# Side-chain replacements in a minibinder for a DUF6892 protein

The target is a DUF6892 domain-containing protein from Gammaproteobacteria.

Target sequence: MDNNLKLLALGSLYDDDSEIKKQIDAIDEQNLDELVFGENPKYEWFDCIPEIEKQLLAINITDKQFEKITLLSGECCKTHHLIMPNWDGEGDEFAIKSFSGVEIMVNLKELEFLDFTSAKDIERLFELGIEEIDEYCGLSDDHKRVFIDMGVKVS

Starting binder sequence: NYILDAYKNRLQNKDNMYEAILAEGPGSPKAIKRLKQLSKSRSDVEKRLDRYEAKELKRELRQ

Here is the predicted structure of the unmutated complex.
């Protein structure tokens, strides 16, 4: 699974799964944002914190947990803001490079505030039961047309 | 709405960072770099908020 796709999945489960929330909160409680804002910072204000990213990506997601995911959203995504405390929503730091493995989210219905501009395998989404995709995700006009013809709301 | 509150907090944090740069002295190469990054970051947060509000309005109009 693409690393940024996994971070979005964890972000979705933060709201909907108590075991995932507990593990993410344990990482948050380490106060690693001191590496940016502390007295002796290791990173610049607008840097990602790789130590947080590494721990988040080490979290295991079960098949039953993947089945809970109906929405992937870049809006107020907990994992994004932990990794990059000054995340502004517009950089490519969390852009999806591949949708390989997305099919494990068998109940995925909506994608919003995501960046697909660098993904070369968007057609993997055609086989899912997607109901809505945000118009700002970087879909080509051709891909928008395919989704609309399938009955997917592009808005 | 906790998402709108999150945007307010992010914008306030940008304003606080700006004031911290001014208090330390805005003329150094480091301060100039930070002001440029901060100005872009603030603009991007406002753009994202505008997109969020537009999307929520569309959802309300649909029912």
């Amino acid at each position: 699974m693409d690393n940024n796709l996994k971070l979005l999945a964890l972000g979705s489960l933060y709201d909907d799964d108590s075991e995932i929330k507990k593990q993410i909160d344990a990482i948050d409680e380490q106060n690693l944002d001191e590496l940016v804002f502390g007295e002796n910072p290791k990173y610049e204000w607008f840097d990602c914190i790789p130590e947080i990213e590494k721990q988040l990506l080490a979290i295991n997601i079960t098949d039953k947990q993947f089945e809970k995911i109906t929405l992937l959203s870049g809006e107020c995504c907990k994992t994004h803001h932990l990794i990059m405390p000054n995340w502004d929503g517009e950089g490519d730091e969390f852009a999806i490079k591949s949708f390989s493995g997305v099919e494990i989210m068998v109940n995925l219905k909506e994608l919003e505030f995501l960046d697909f501009t660098s993904a070369k395998d968007i057609e993997r989404l055609f086989e899912l039961g997607i109901e809505e995709i945000d118009e700002y995700c970087g879909l080509s006009d051709d891909h928008k047309r395919v989704f609309i013809d399938m009955g997917v709301k592009v808005s | 709405n906790y998402i709108l509150d999150a945007y307010k907090n992010r914008l306030q944090n940008k304003d606080n960072m700006y004031e911290a740069i001014l208090a330390e002295g805005p003329g150094s190469p480091k301060a100039i770099k930070r002001l440029k990054q901060l100005s872009k970051s603030r603009s991007d947060v406002e753009k994202r908020l505008d997109r969020y509000e537009a999307k929520e309005l569309k959802r309300e109009l649909r029912q």

All complexes described here are computed models, and every binding outcome is a prediction drawn from them.

## Both helices and the target's N86–E90 loop

With I21L+R48S, predicted binding comes out weaker than for the starting binder, our initial reference. On binder helix 2, R48 forms a salt bridge with target E75 and hydrogen bonds to the backbone of G74, G89 and F113. S48 instead bonds to target N86 in a different pose, while L21 on helix 1 gives up isoleucine's contact with target W45. Either replacement could cause the shift.

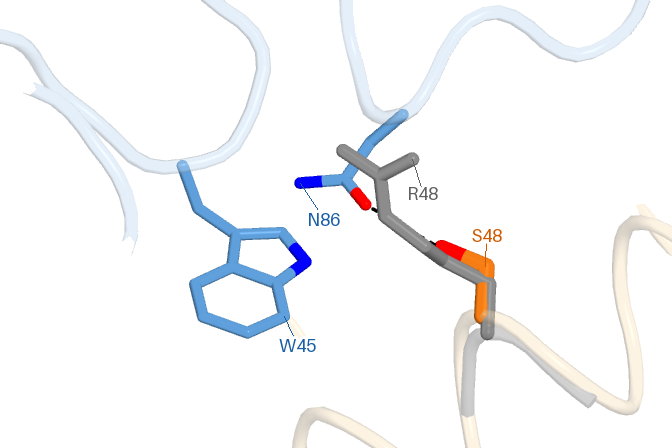
R48S near target W45 and N86, with the old binder laid onto the new pose, the old side chain gray, the new one orange and target residues blue. These views use one predicted model apiece and draw its polar contacts as dashes; the text goes by what most predictions agree on, which may be fewer bonds.

Next to the reference, the K14M+I21L+K58Y variant is predicted to bind far worse. In the reference, K14 grazes target F46 and N86, I21 rests on W45, and K58 pairs with E135. The variant cannot be placed reliably. Removing two positive charges may hurt against this acidic surface, although I21L could also contribute.

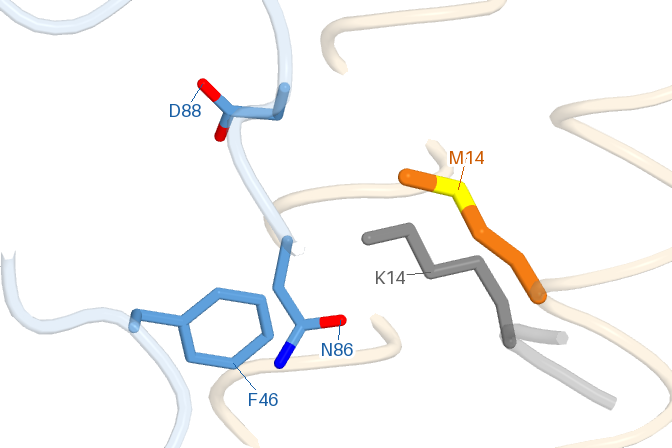
K14M beside target F46, N86 and D88.

S41A+V45L versus the reference: about equivalent in the models. On helix 2, alanine keeps serine's contact with target F46, and leucine keeps valine's with target D88. The more hydrophobic pair finds no new partners and is not carried forward.

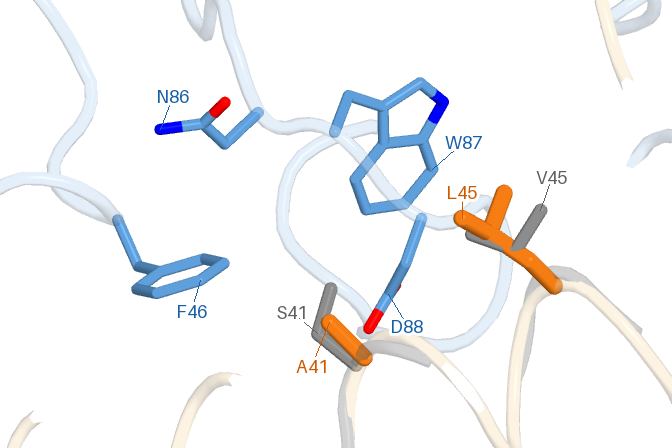
S41A+V45L with target F46, N86, W87 and D88.

R48Y leaves the design a much weaker predicted binder. Tyrosine lacks the charge and multiple hydrogen-bond donors that tie arginine to target E75 and the nearby backbone. No dependable pose emerges, suggesting that the ring cannot make up for those losses in this sequence.

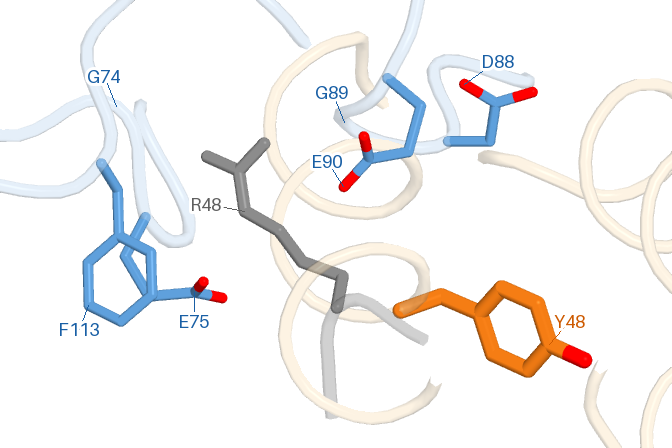
R48Y, overlaid on the reference pose, among target G74, E75, D88, G89, E90 and F113.

If the binder is given I3T+R10Q+E24K, it is expected to bind far worse. Along helix 1, I3 originally lies against target E75 and C76, R10 leans on H81, and E24 has no steady partner. Making position 3 polar might loosen its packing, but three changes and an uncertain pose leave the cause open.

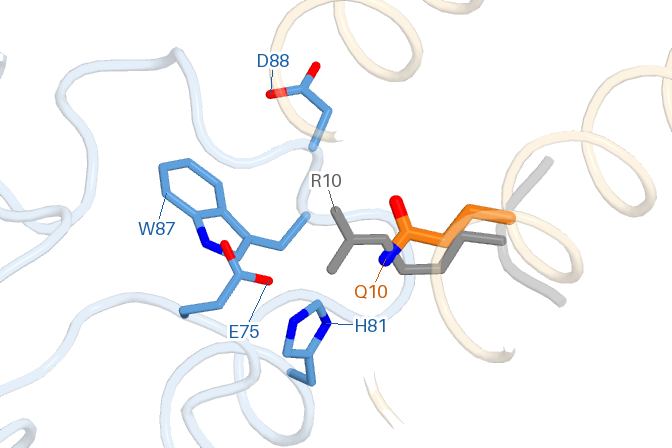
R10Q, overlaid on the reference pose, near target E75, H81, W87 and D88.

## The basic side chains of helix 2

Modeled binding after K55L+K58Q is much weaker. Binder K55 normally lies along target E112 and F113 and pairs with E112, while K58 pairs with E135. Neutral side chains cannot form these salt bridges, which may be why the variant finds no settled position.

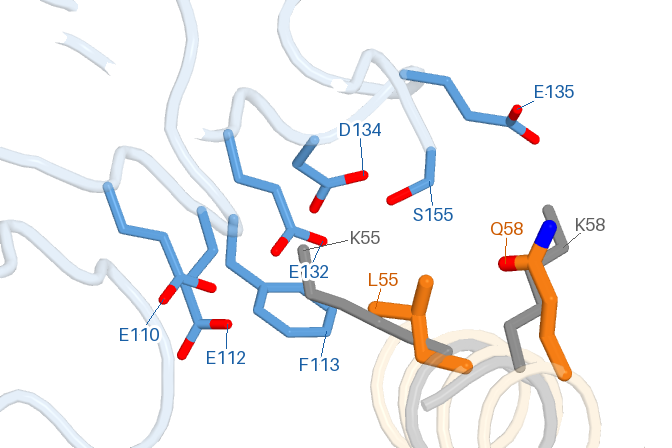
K55L+K58Q, overlaid on the reference pose, with target E110, E112, F113, E132, D134, E135 and S155.

With R48K, computed binding comes out far weaker than for the reference, and the pose becomes uncertain. Lysine keeps the charge that attracts target E75, so charge alone appears insufficient. Its single amino group probably cannot span the backbone sites reached by arginine's broad, flat guanidinium group.

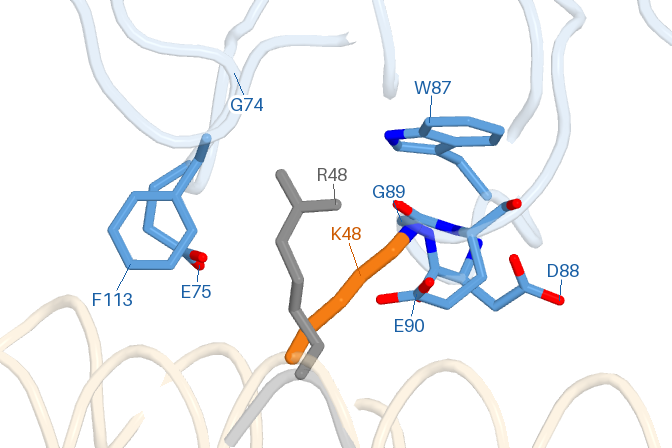
R48K, overlaid on the reference pose, among target G74, E75, W87, D88, G89, E90 and F113.

Compared with the reference, the R34K+V45D+Y52F variant is predicted to bind much worse. The original side chains touch target W45, D88 and F113, respectively, and the new ones cannot be located with confidence. V45D is a plausible culprit because it would bring a carboxylate against target D88, but it is not tested alone.

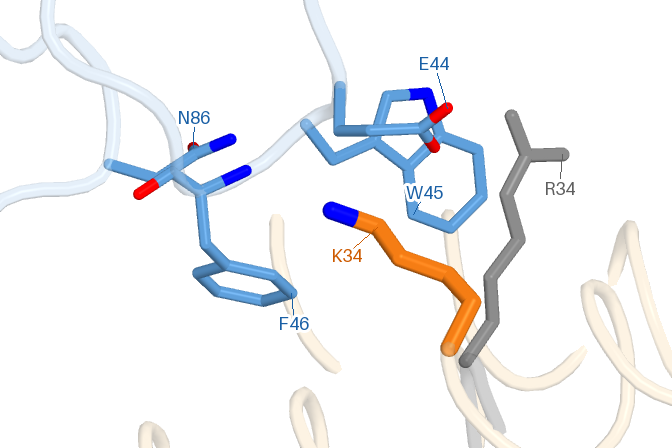
R34K, overlaid on the reference pose, beside target E44, W45, F46 and N86.

R34F versus the reference: far weaker by prediction. Arginine lies against target W45, and although phenylalanine might seem a natural partner for tryptophan, no reliable complex results. The site may prefer a long, positively charged group over its aromatic ring.

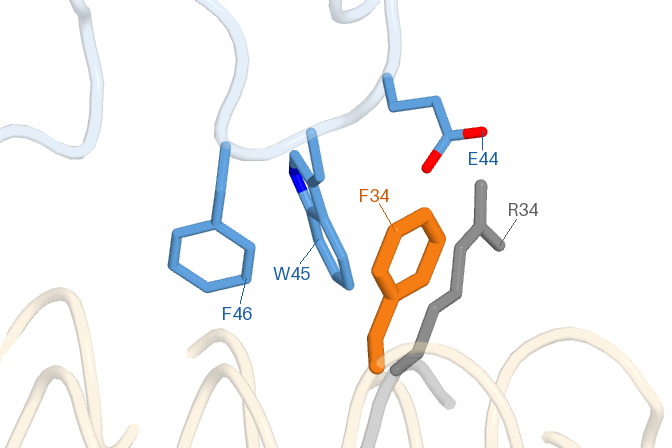
R34F with target E44, W45 and F46.

K14N+R59H makes the design a much weaker binder in the models, with no clear placement. K14 only brushes the target, whereas R59 forms salt bridges with strand residues E110 and E112. Histidine is shorter and mostly neutral, so losing those bridges is the likelier explanation, though K14N may share responsibility.

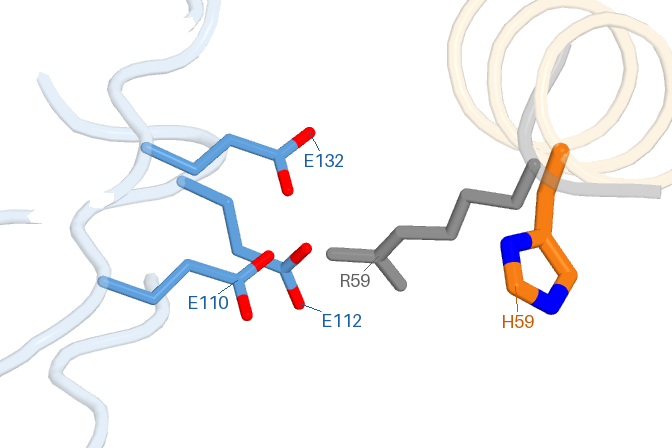
R59H, overlaid on the reference pose, near target E110, E112 and E132.

Given R48D, the binder is expected to hold the target far less well. Aspartate cannot donate arginine's hydrogen bonds to the target backbone, and it would turn attraction to target E75 into repulsion. Both effects may contribute to the lack of a convincing pose.

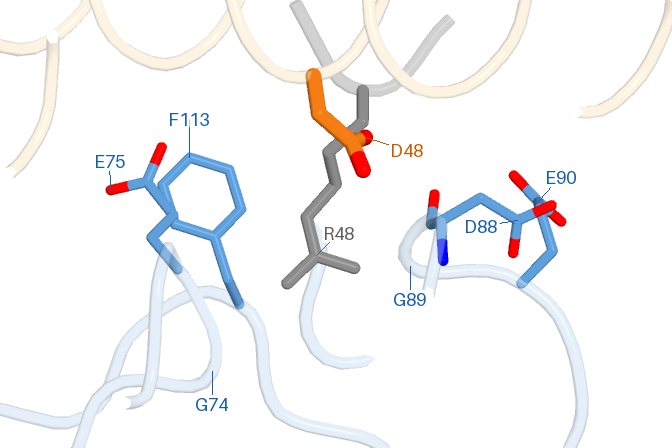
R48D among target G74, E75, D88, G89, E90 and F113.

## Around target D88, E75 and W45

Predicted binding after D44N is stronger. Binder D44 sits against target D88 and E90, with its negative charge close to that of D88. Asparagine, similar in shape but neutral, keeps both contacts and hydrogen bonds to D88. Exchanging repulsion for a bond probably explains the gain, and this variant becomes the reference.

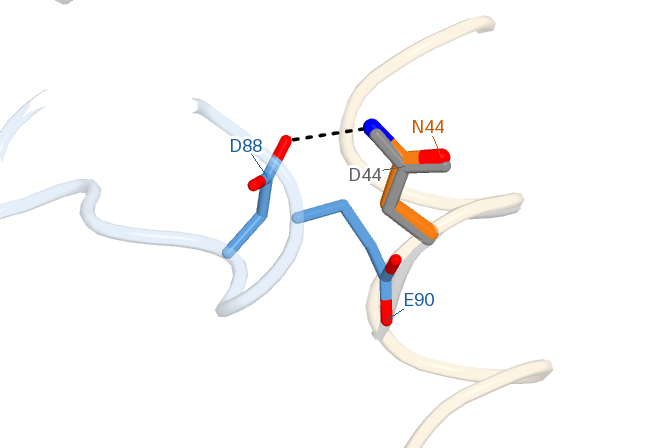
D44N beside target D88 and E90.

With I3Y+Y7K+K58N, modeled binding comes out far weaker than for the new reference. Y3 still touches target E75 and C76, and K7 exchanges tyrosine's hydrogen bond to E75 for a salt bridge. However, N58 loses the bridge to target E135, and binder R10, R48 and K55 lose bonds to target H81, G74 and D134, respectively. New bonds from K14 and S41 to target N86 and D88 apparently cannot compensate.

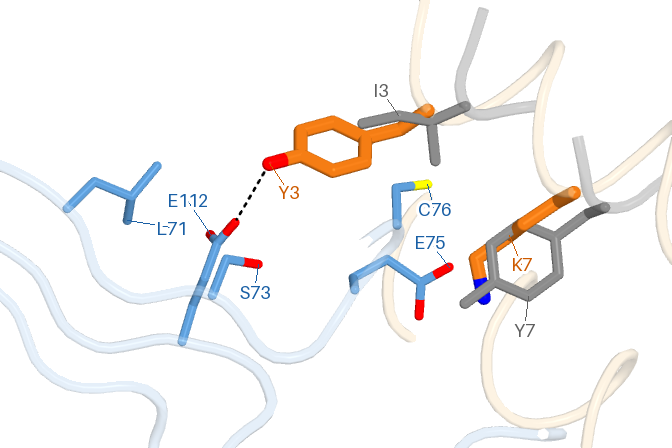
I3Y+Y7K with target L71, S73, E75, C76 and E112.

Next to the reference, the M17Q variant is predicted to bind about equally well. Glutamine rests on target W45 as methionine does, suggesting that this helix 1 contact tolerates a polar tip. Elsewhere, binder S41 gains a hydrogen bond to target D88 while R10 loses one to H81. The reference stays unchanged.

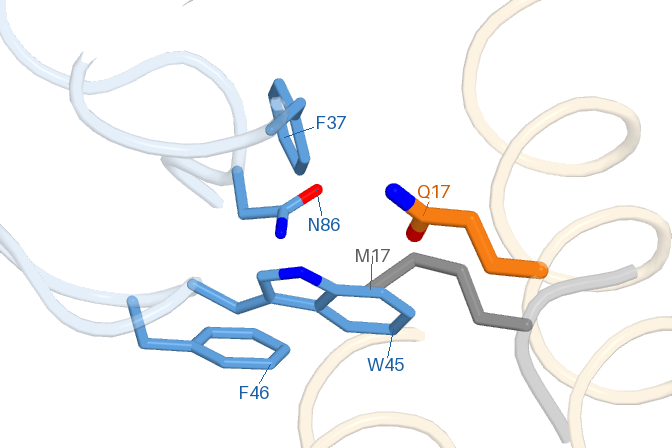
M17Q near target F37, W45, F46 and N86.

I3V+R48Y versus the reference: stronger in the models. V3 preserves the contacts with target E75 and C76. Y48 gives up arginine's bonds, lies against target D88, G89 and F113, and hydrogen bonds to E90. Binder K55 now pairs with target E75 and S41 bonds to D88, although Y52 and K55 leave target F113 and K58 leaves E135.

R48Y alone is very damaging in the starting sequence, so its effect seems to depend on D44N, I3V or both. Perhaps neutralizing position 44 lets the helix settle differently against the acidic loop. Both replacements join D44N in the reference.

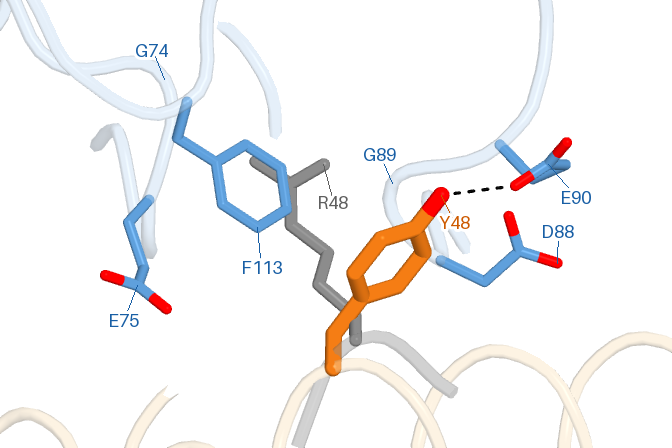
R48Y among target G74, E75, D88, G89, E90 and F113.

## Helix 1 and binder position 41

R10Q+S41A leaves an about equally good predicted binder and is not kept. Q10 loses arginine's hydrogen bond to target H81 and only skims that region. A41 still touches target F46 and D88 but lacks the hydroxyl that bonds to D88. Binder Y2 gains a bond to the backbone of target C76, and Y7 also reaches that residue, possibly offsetting the losses.

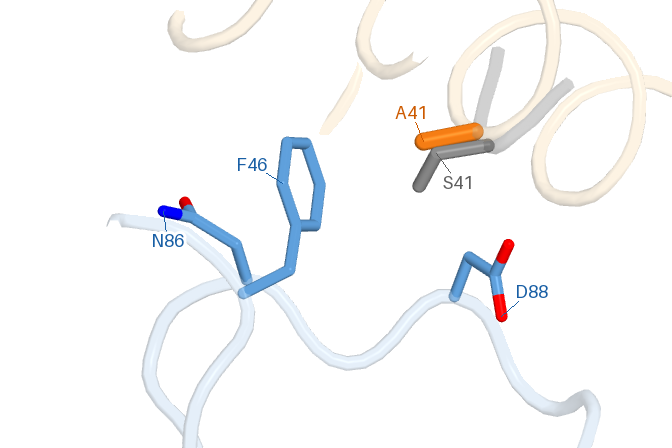
S41A, from R10Q+S41A, beside target F46, N86 and D88.

If the binder receives S41A alone, it is expected to bind far worse, and no trustworthy pose is found. Losing serine's bond to target D88 is a tempting explanation, but the previous variant loses it too, and S41A is also tolerated alongside V45L. The contacts do not fully explain this dependence on context.

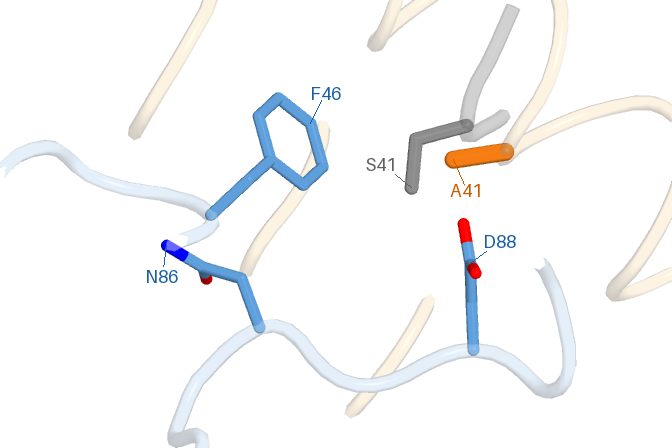
S41A alone beside target F46, N86 and D88.

Computed binding after R10Q+K14F+M17Q is stronger. Q10 trades arginine's hold on target H81 for a hydrogen bond to the backbone of P85. F14 settles against target N86, which lysine only grazes. Q17 keeps target W45, adds F37 and bonds to N86, while binder Y7 gains contact with target C76.

Earlier variants containing R10Q or M17Q show no gain, so the benefit may come from F14 or from all three fitting the loop together. This variant becomes the reference.

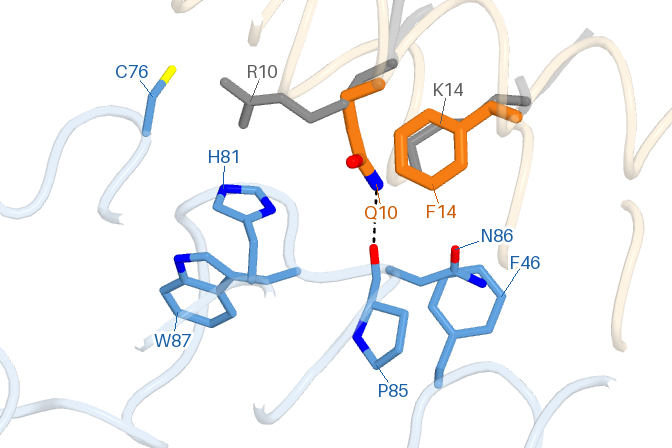
R10Q+K14F with target F46, C76, H81, P85, N86 and W87.

With V3I, predicted binding comes out about equal to the reference. Valine now touches only target E75, and the longer isoleucine also reaches C76 without evident benefit. Either branched side chain seems adequate, and V3 stays.

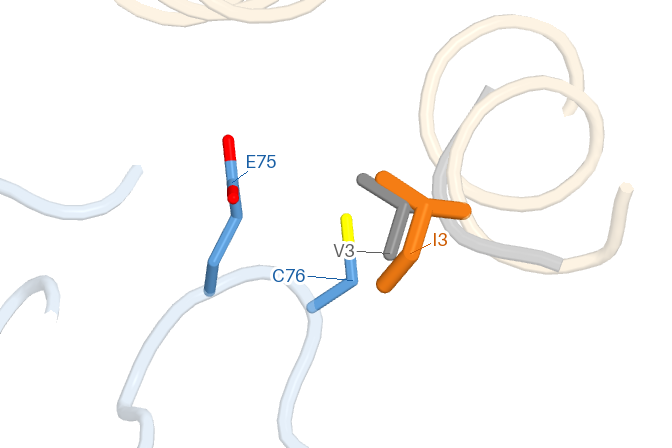
V3I beside target E75 and C76.

## The whole interface

The best design carries I3V+R10Q+K14F+M17Q+D44N+R48Y and is predicted to bind far better than the start, with a confidently modeled interface.

Final binder sequence: NYVLDAYKNQLQNFDNQYEAILAEGPGSPKAIKRLKQLSKSRSNVEKYLDRYEAKELKRELRQ

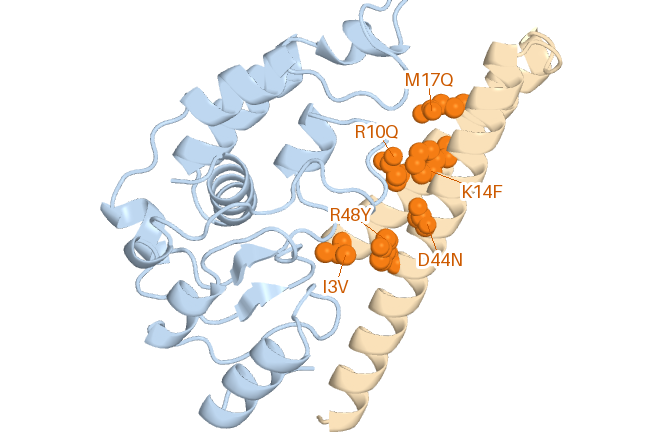
The final complex, with the target pale blue, the binder pale orange and side chains that differ from the start as orange spheres.

On helix 1, the predictions favor valine or isoleucine at position 3 and tyrosine at 7, against target E75 and C76. They also favor Q10, F14 and Q17 as a set, providing amide hydrogen bonds and an aromatic surface for target P85 and N86. Target W45 and F46 are covered by binder Q17, I21, R34, Q37 and L38, and arginine is strongly preferred to phenylalanine at 34.

In the middle of helix 2, the predictions favor neutral hydrogen-bonding side chains facing target D88 and E90: serine at 41, asparagine at 44 and tyrosine at 48. That tyrosine is favored only in sequences that also carry N44; in the starting sequence, arginine outperforms every alternative tried. Positive charge suits the flanks, where binder K47 pairs with target E90 and K55 with E75, E112 and D134.

The models argue against placing acidic side chains near target D88 or E75, and against stripping basic residues from the end of helix 2, although those are only changed in combinations. They also warn against assuming that a replacement at 41 or 48 will behave the same way once other positions change.